Engineer: The target is an SRPBCC domain-containing protein from Cyanobacteriota.

Target sequence: MNTDSIRFPAEYDPSRCPVHVVHTIEISASPAEVWDHLITAADWQTWQPALSNVRIQDGSRKLSQDATFTFKASGVTSAVEVKEFVPNQRIAWSGRAAGLQAYHIWLITPTPNGCRVLSEETLRGIVPRLLKWFAPNLIHNSNQKWLEALAVRSLATTNSAH

Starting minibinder sequence: EEEDDDDDDEEFMEKPKKKMEELEKAVKNGGDLKEVLEKYLKYFKKMVKKFADIDDDDAQELAKYVFYEVYEEFKRRRRR

Analyst: All structures and outcomes here are computed, with each verdict resting on a predicted interface score and not on an experiment.

Engineer: The first trial is Leu62→Met, in the binder's third helix. How does it fare?

Analyst: It is a predicted gain, and Met62 enters the running best. Leucine lies against the target's Ser74 and Val76, whereas methionine keeps Val76 and trades Ser74 for Val127. Its longer, unbranched chain may be better at spanning these two nonpolar residues, one on a strand and one on a helix. The binder's Val48 also picks up the target's Leu130.

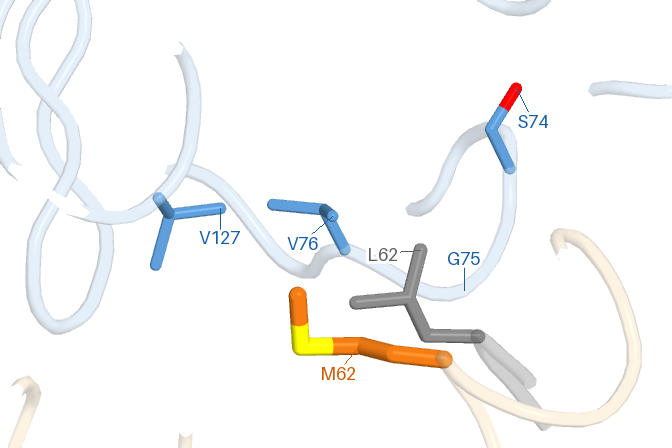
Leu62→Met near the target's Ser74, Gly75, Val76 and Val127, with the old side chain gray, the new one orange and target residues blue. The close-ups each come from a single predicted structure, whose polar contacts are dashed; the discussion ignores those that don't recur across predictions.

Engineer: What about Phe44→Tyr with Ala52→Leu, both in the second helix?

Analyst: That is a poorer predicted binder, so neither is kept. Tyr44 meets the target's Leu131 and Phe134, as phenylalanine does, and Leu52 settles against the target's Ala98 and Val127, which alanine only grazes. However, the binder's Pro16 and Val48 lose the target's Trp133 and Leu130, respectively. A hydroxyl may be unwelcome in this oily patch, or the bulkier leucine may disturb the fit.

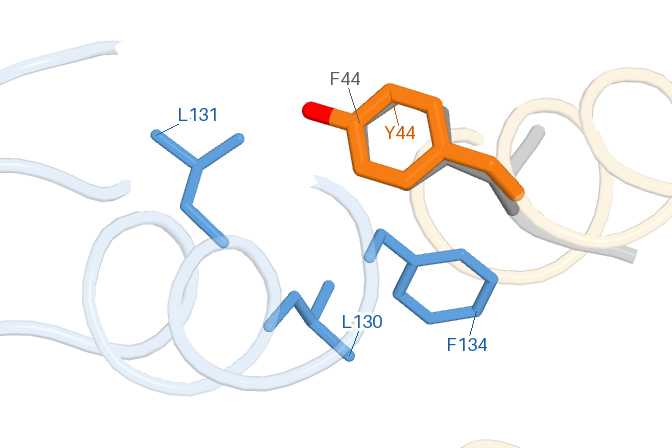
Phe44→Tyr beside the target's Leu130, Leu131 and Phe134.

Engineer: Next come Met20→Arg in the first helix and Tyr65→Glu in the third.

Analyst: Together they give a large predicted gain, and both are carried forward. Met20 hardly reaches the target's Trp133 and Phe134. Arg20 rests against Trp133 and Pro136 and hydrogen-bonds to the backbone of Phe134, plausibly because arginine combines a long stem for packing with a tip that donates hydrogen bonds. Glu65 keeps tyrosine's contact with the target's Ser74.

The binder's Tyr40 also gains a hydrogen bond to the backbone of the target's Trp133, although a few nonpolar contacts disappear, including that of Met62 with the target's Val76. Arginine makes the more visible change, but the credit cannot be assigned to either mutation alone.

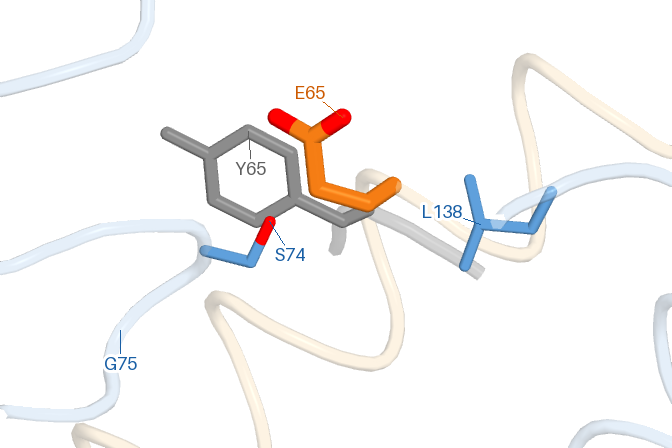
Tyr65→Glu with the target's Ser74, Gly75 and Leu138.

Engineer: And Glu3→Asp, in the binder's N-terminal loop, with Val66→Ile in the third helix?

Analyst: The pair is predicted to be harmless but no improvement, so the running best stands. Position 3 has no lasting contact either way. The larger Ile66 keeps the target's Ala135 and adds Leu131, while the binder's Met62 switches from the target's Val127 to Val76. An added nonpolar contact does not necessarily improve the prediction.

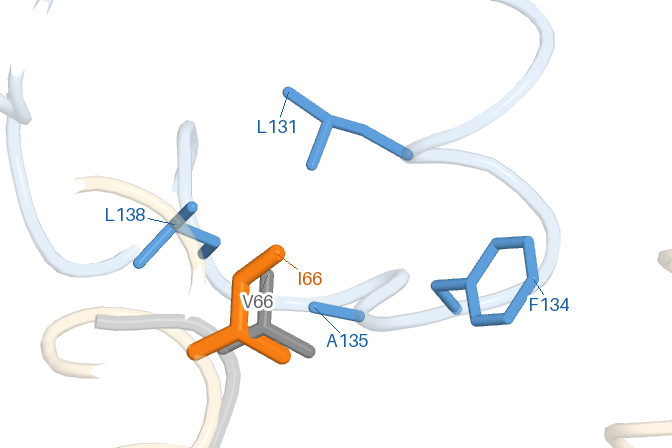
Val66→Ile among the target's Leu131, Phe134, Ala135 and Leu138.

Engineer: What happens with Phe44→His and Met62→Ile, in the second and third helices?

Analyst: The design is far inferior by the score, and both are dropped. His44 retains the target's Phe134 but loses Leu131, and Ile62 touches Val76 in place of Val127. Among other rearrangements, the binder's Pro16 and Arg20 part from the target's Trp133 and Pro136, respectively. A smaller, more polar ring probably covers the hydrophobic surface less well, and isoleucine lacks methionine's reach. Either could be responsible.

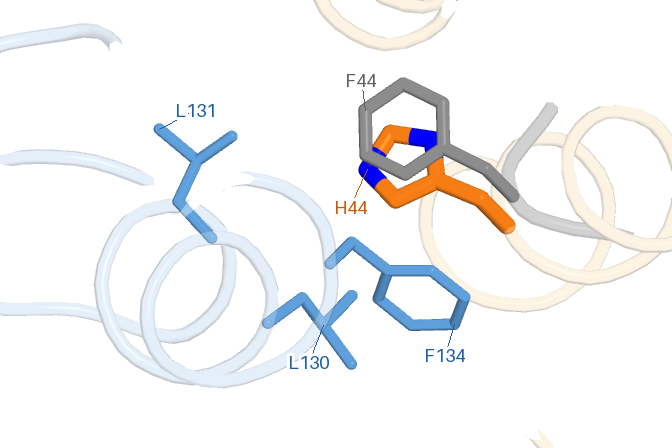
Phe44→His next to the target's Leu130, Leu131 and Phe134.

Engineer: What does Glu3→Asp do by itself?

Analyst: It is neutral by the score and is not adopted. The mutation shortens the side chain while keeping its negative charge, and neither version of this loop residue holds on to the target.

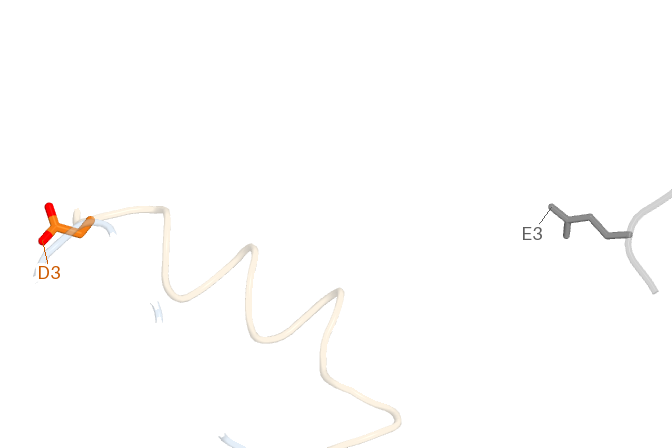
Glu3→Asp, with the old binder overlaid on the new pose and no target residue near enough to draw.

Engineer: How about Ile54→Phe, in the loop between the second and third helices, with Glu69→Asn in the third?

Analyst: This is a better predicted binder, and it becomes the running best. Ile54 contacts only the target's Ala98, while Phe54 reaches Val76, Ala98 and Val127. The broad ring seems well suited to that nonpolar cluster. The shorter Asn69 stays on the target's Leu138 but gives up glutamate's contact with Asn137 and its hydrogen bond to Asn141. The wider packing may outweigh those losses, though the two mutations are not separated here.

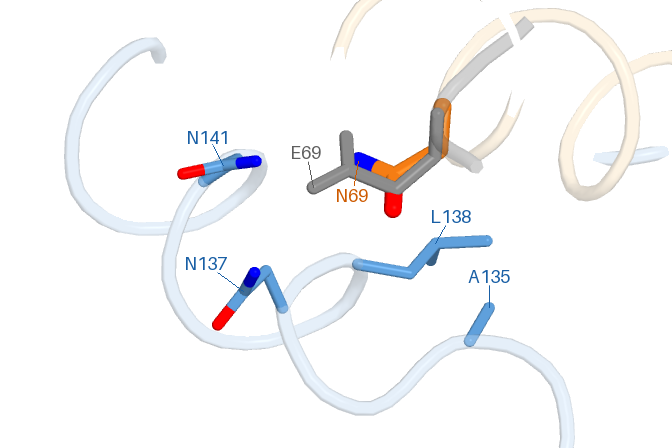
Glu69→Asn near the target's Ala135, Asn137, Leu138 and Asn141.

Engineer: This trial pairs Glu1→Ser with Glu3→Asp at the binder's N-terminus.

Analyst: There is no real predicted gain or loss, and neither is retained. Both positions lack a stable target partner before and after, which may be why removing one negative charge matters so little.

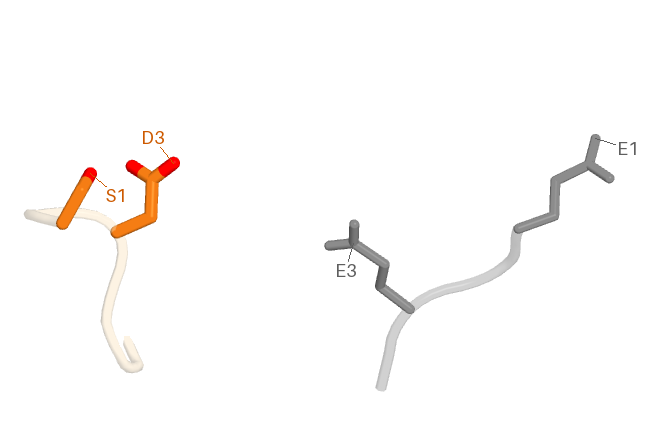
Glu1→Ser and Glu3→Asp, with the old binder superimposed on the new pose and no target residue within drawing range.

Engineer: What of Asp5→Ser in that same loop, with Tyr40→His in the second helix?

Analyst: The combination is predicted to be harmful and is set aside. Position 5 stays free of steady contacts. His40 still lies against the target's Phe134, but tyrosine's hydrogen bonds to the backbone of Trp133 and Phe134 are gone. Histidine is probably too short to stand in for the hydroxyl. That is the likelier cause, and new packing between the binder's Asp9 and the target's Arg129 does not compensate.

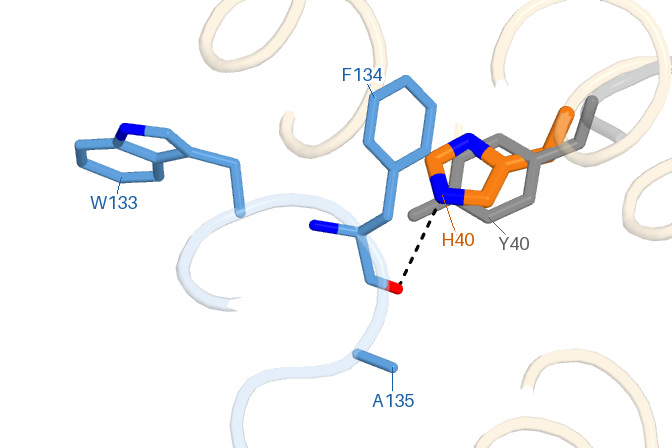
Tyr40→His alongside the target's Trp133, Phe134 and Ala135.

Engineer: And Asp8→Thr with Phe12→Val, both in the first helix?

Analyst: They are predicted to be harmless, leaving the running best as it is. Neither residue at position 8 engages the target consistently. Phe12 leans on the target's Ile126, which the smaller valine only brushes, so that contact appears to contribute little.

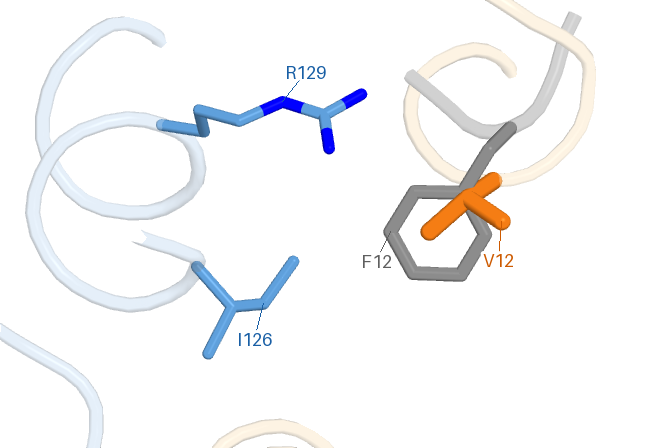
Phe12→Val with the target's Ile126 and Arg129.

Engineer: How does Met13→Lys, also in the first helix, turn out?

Analyst: It is a large predicted loss, so methionine stays. Met13 nestles among the target's Arg129, Leu130 and Trp133, whereas lysine makes only glancing contact with Trp133. The binder's Tyr40 also loses its hydrogen bond to that tryptophan's backbone. With just one mutation, the effect belongs to position 13. Lysine is long and flexible like methionine, but its positive charge is probably costly to bury against nonpolar groups and beside an arginine.

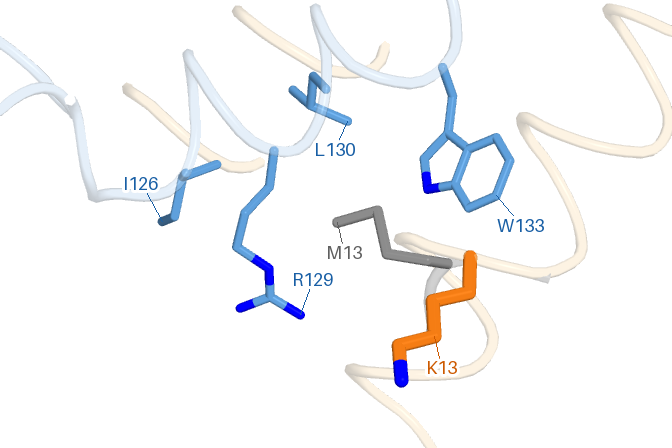
Met13→Lys amid the target's Ile126, Arg129, Leu130 and Trp133.

Engineer: Next is Asp5→Ser in the N-terminal loop, with Pro16→Gly in the first helix.

Analyst: The result is inferior by the score and is not carried forward. Position 5 again has no regular partner. Proline's ring fits against the target's Trp133 and Phe134, and glycine, lacking a side chain, scarcely meets either. Losing that surface is a reasonable explanation, and glycine's flexibility may also loosen the helix.

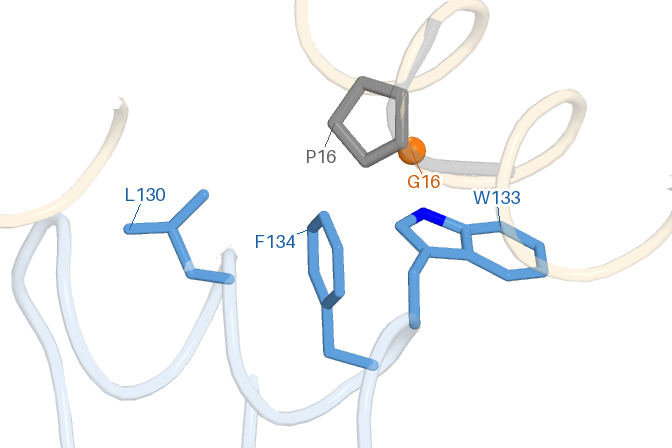
Pro16→Gly facing the target's Leu130, Trp133 and Phe134.

Engineer: What about Phe44→Met in the second helix, with Phe54→Gln in the loop after it?

Analyst: That makes a far poorer predicted binder, and both phenylalanines remain. In the running best, Phe44 covers the target's Leu131 and Phe134, and Phe54 covers Val76, Ala98 and Val127. The mutant cannot be placed reliably on the target, so there are no new contacts to interpret. Removing both rings may weaken two hydrophobic anchors at once, but their shares are unknown.

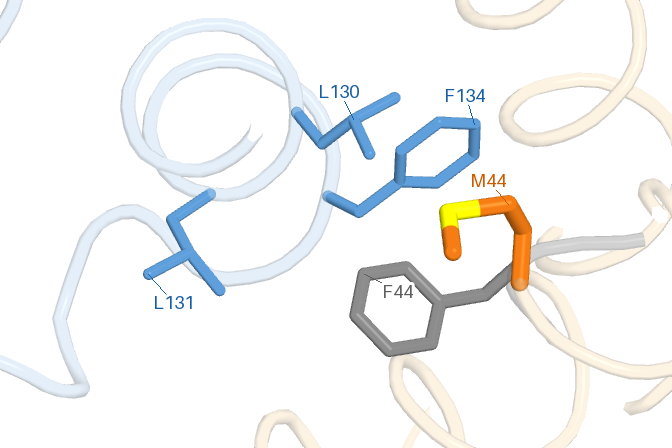
Phe44→Met shown with the target's Leu130, Leu131 and Phe134.

Engineer: And Met13→Lys combined with Arg77→Ala, near the end of the third helix?

Analyst: The pair is predicted to be very harmful and is rejected. Position 77 has no persistent contact in either form, and Lys13 holds none of methionine's three partners. The binder shifts on the target: its Lys17 leaves the target's Trp133, its Tyr40 loses both backbone hydrogen bonds, and its Met62 picks up the target's Ala98 and Gly99. Since Met13→Lys alone gives a large predicted loss, it is probably the main cause here too.

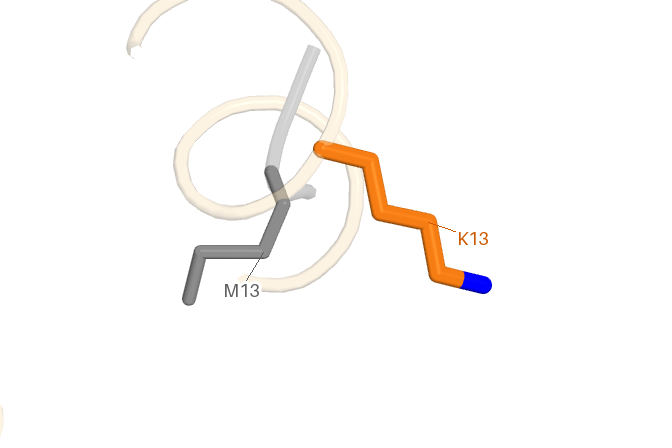
Met13→Lys, with the old binder laid over the new pose and no target residue close enough to show.

Engineer: What comes of Asp5→Ser in the N-terminal loop, with Glu65→Asp in the third helix?

Analyst: The design is about level by the score, so the running best is unchanged. Asp65 keeps glutamate's contact with the target's Ser74 and adds a hydrogen bond to it, perhaps one that merely replaces a bond to water. Ser5 forms no steady contact. Its presence in a neutral pair suggests that Tyr40→His and Pro16→Gly account for the earlier predicted losses in which it appears.

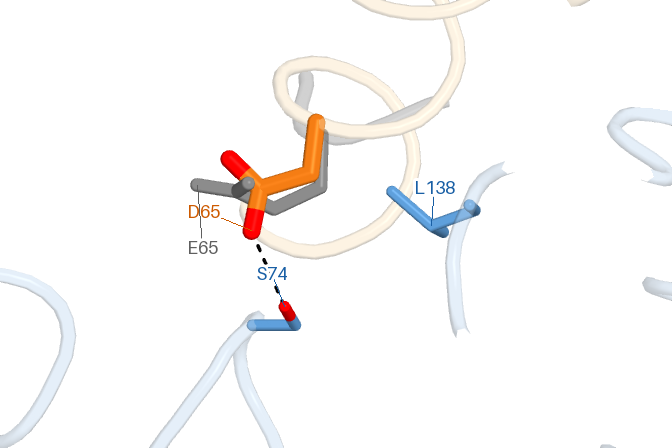
Glu65→Asp near the target's Ser74 and Leu138.

Engineer: How does Phe12→Val do alone?

Analyst: It is predicted to be harmless, with no benefit, and Phe12 is kept. Contact between this first-helix position and the target's Ile126 again dwindles. With no second mutation to mask an effect, this particular ring looks dispensable.

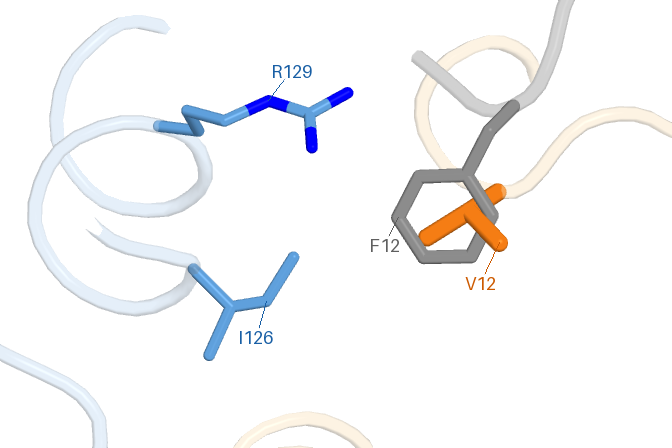
Phe12→Val by itself, beside the target's Ile126 and Arg129.

Engineer: Which design is best overall?

Analyst: The one carrying Met20→Arg, Ile54→Phe, Leu62→Met, Tyr65→Glu and Glu69→Asn. It is a far better predicted binder than the starting design, and its interface is modelled with confidence.

Final sequence: EEEDDDDDDEEFMEKPKKKREELEKAVKNGGDLKEVLEKYLKYFKKMVKKFADFDDDDAQEMAKEVFYNVYEEFKRRRRR

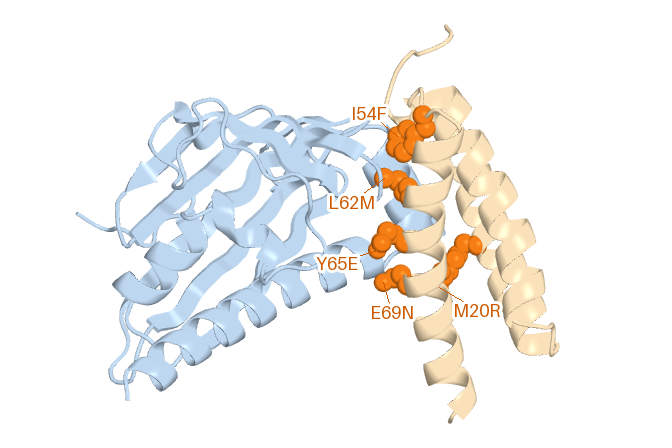
The whole final complex, with the target pale blue, the binder pale orange and the side chains that differ from the start as orange spheres.

Engineer: So what does this target want from a binder?

Analyst: The predictions favor nonpolar cover for the target's helical patch of Leu130, Leu131, Trp133 and Phe134. The binder supplies it through methionine at 13, proline at 16 and phenylalanine at 44, alongside the untested Tyr43 and Met47. They also favor long hydrogen-bond donors, the binder's Tyr40 and Arg20, that reach the target's backbone at the end of that helix.

At the neighbouring target patch of Val76, Ala98 and Val127, the favored design has an aromatic ring at binder position 54 and a flexible methionine at 62. Of the retained mutations, only Leu62→Met shows a predicted gain in isolation, since the others arrive in pairs.

The binder's N-terminal loop tolerates the mutations tried, as do positions 8, 12 and 66, and either acidic residue serves at 65. The predictions argue most clearly against lysine at 13. On the evidence of paired mutations, they also discourage histidine at 40, glycine at 16, and replacing Phe44 with tyrosine, histidine or methionine, with Leu52, Ile62 and Gln54 sharing the suspicion in those three cases.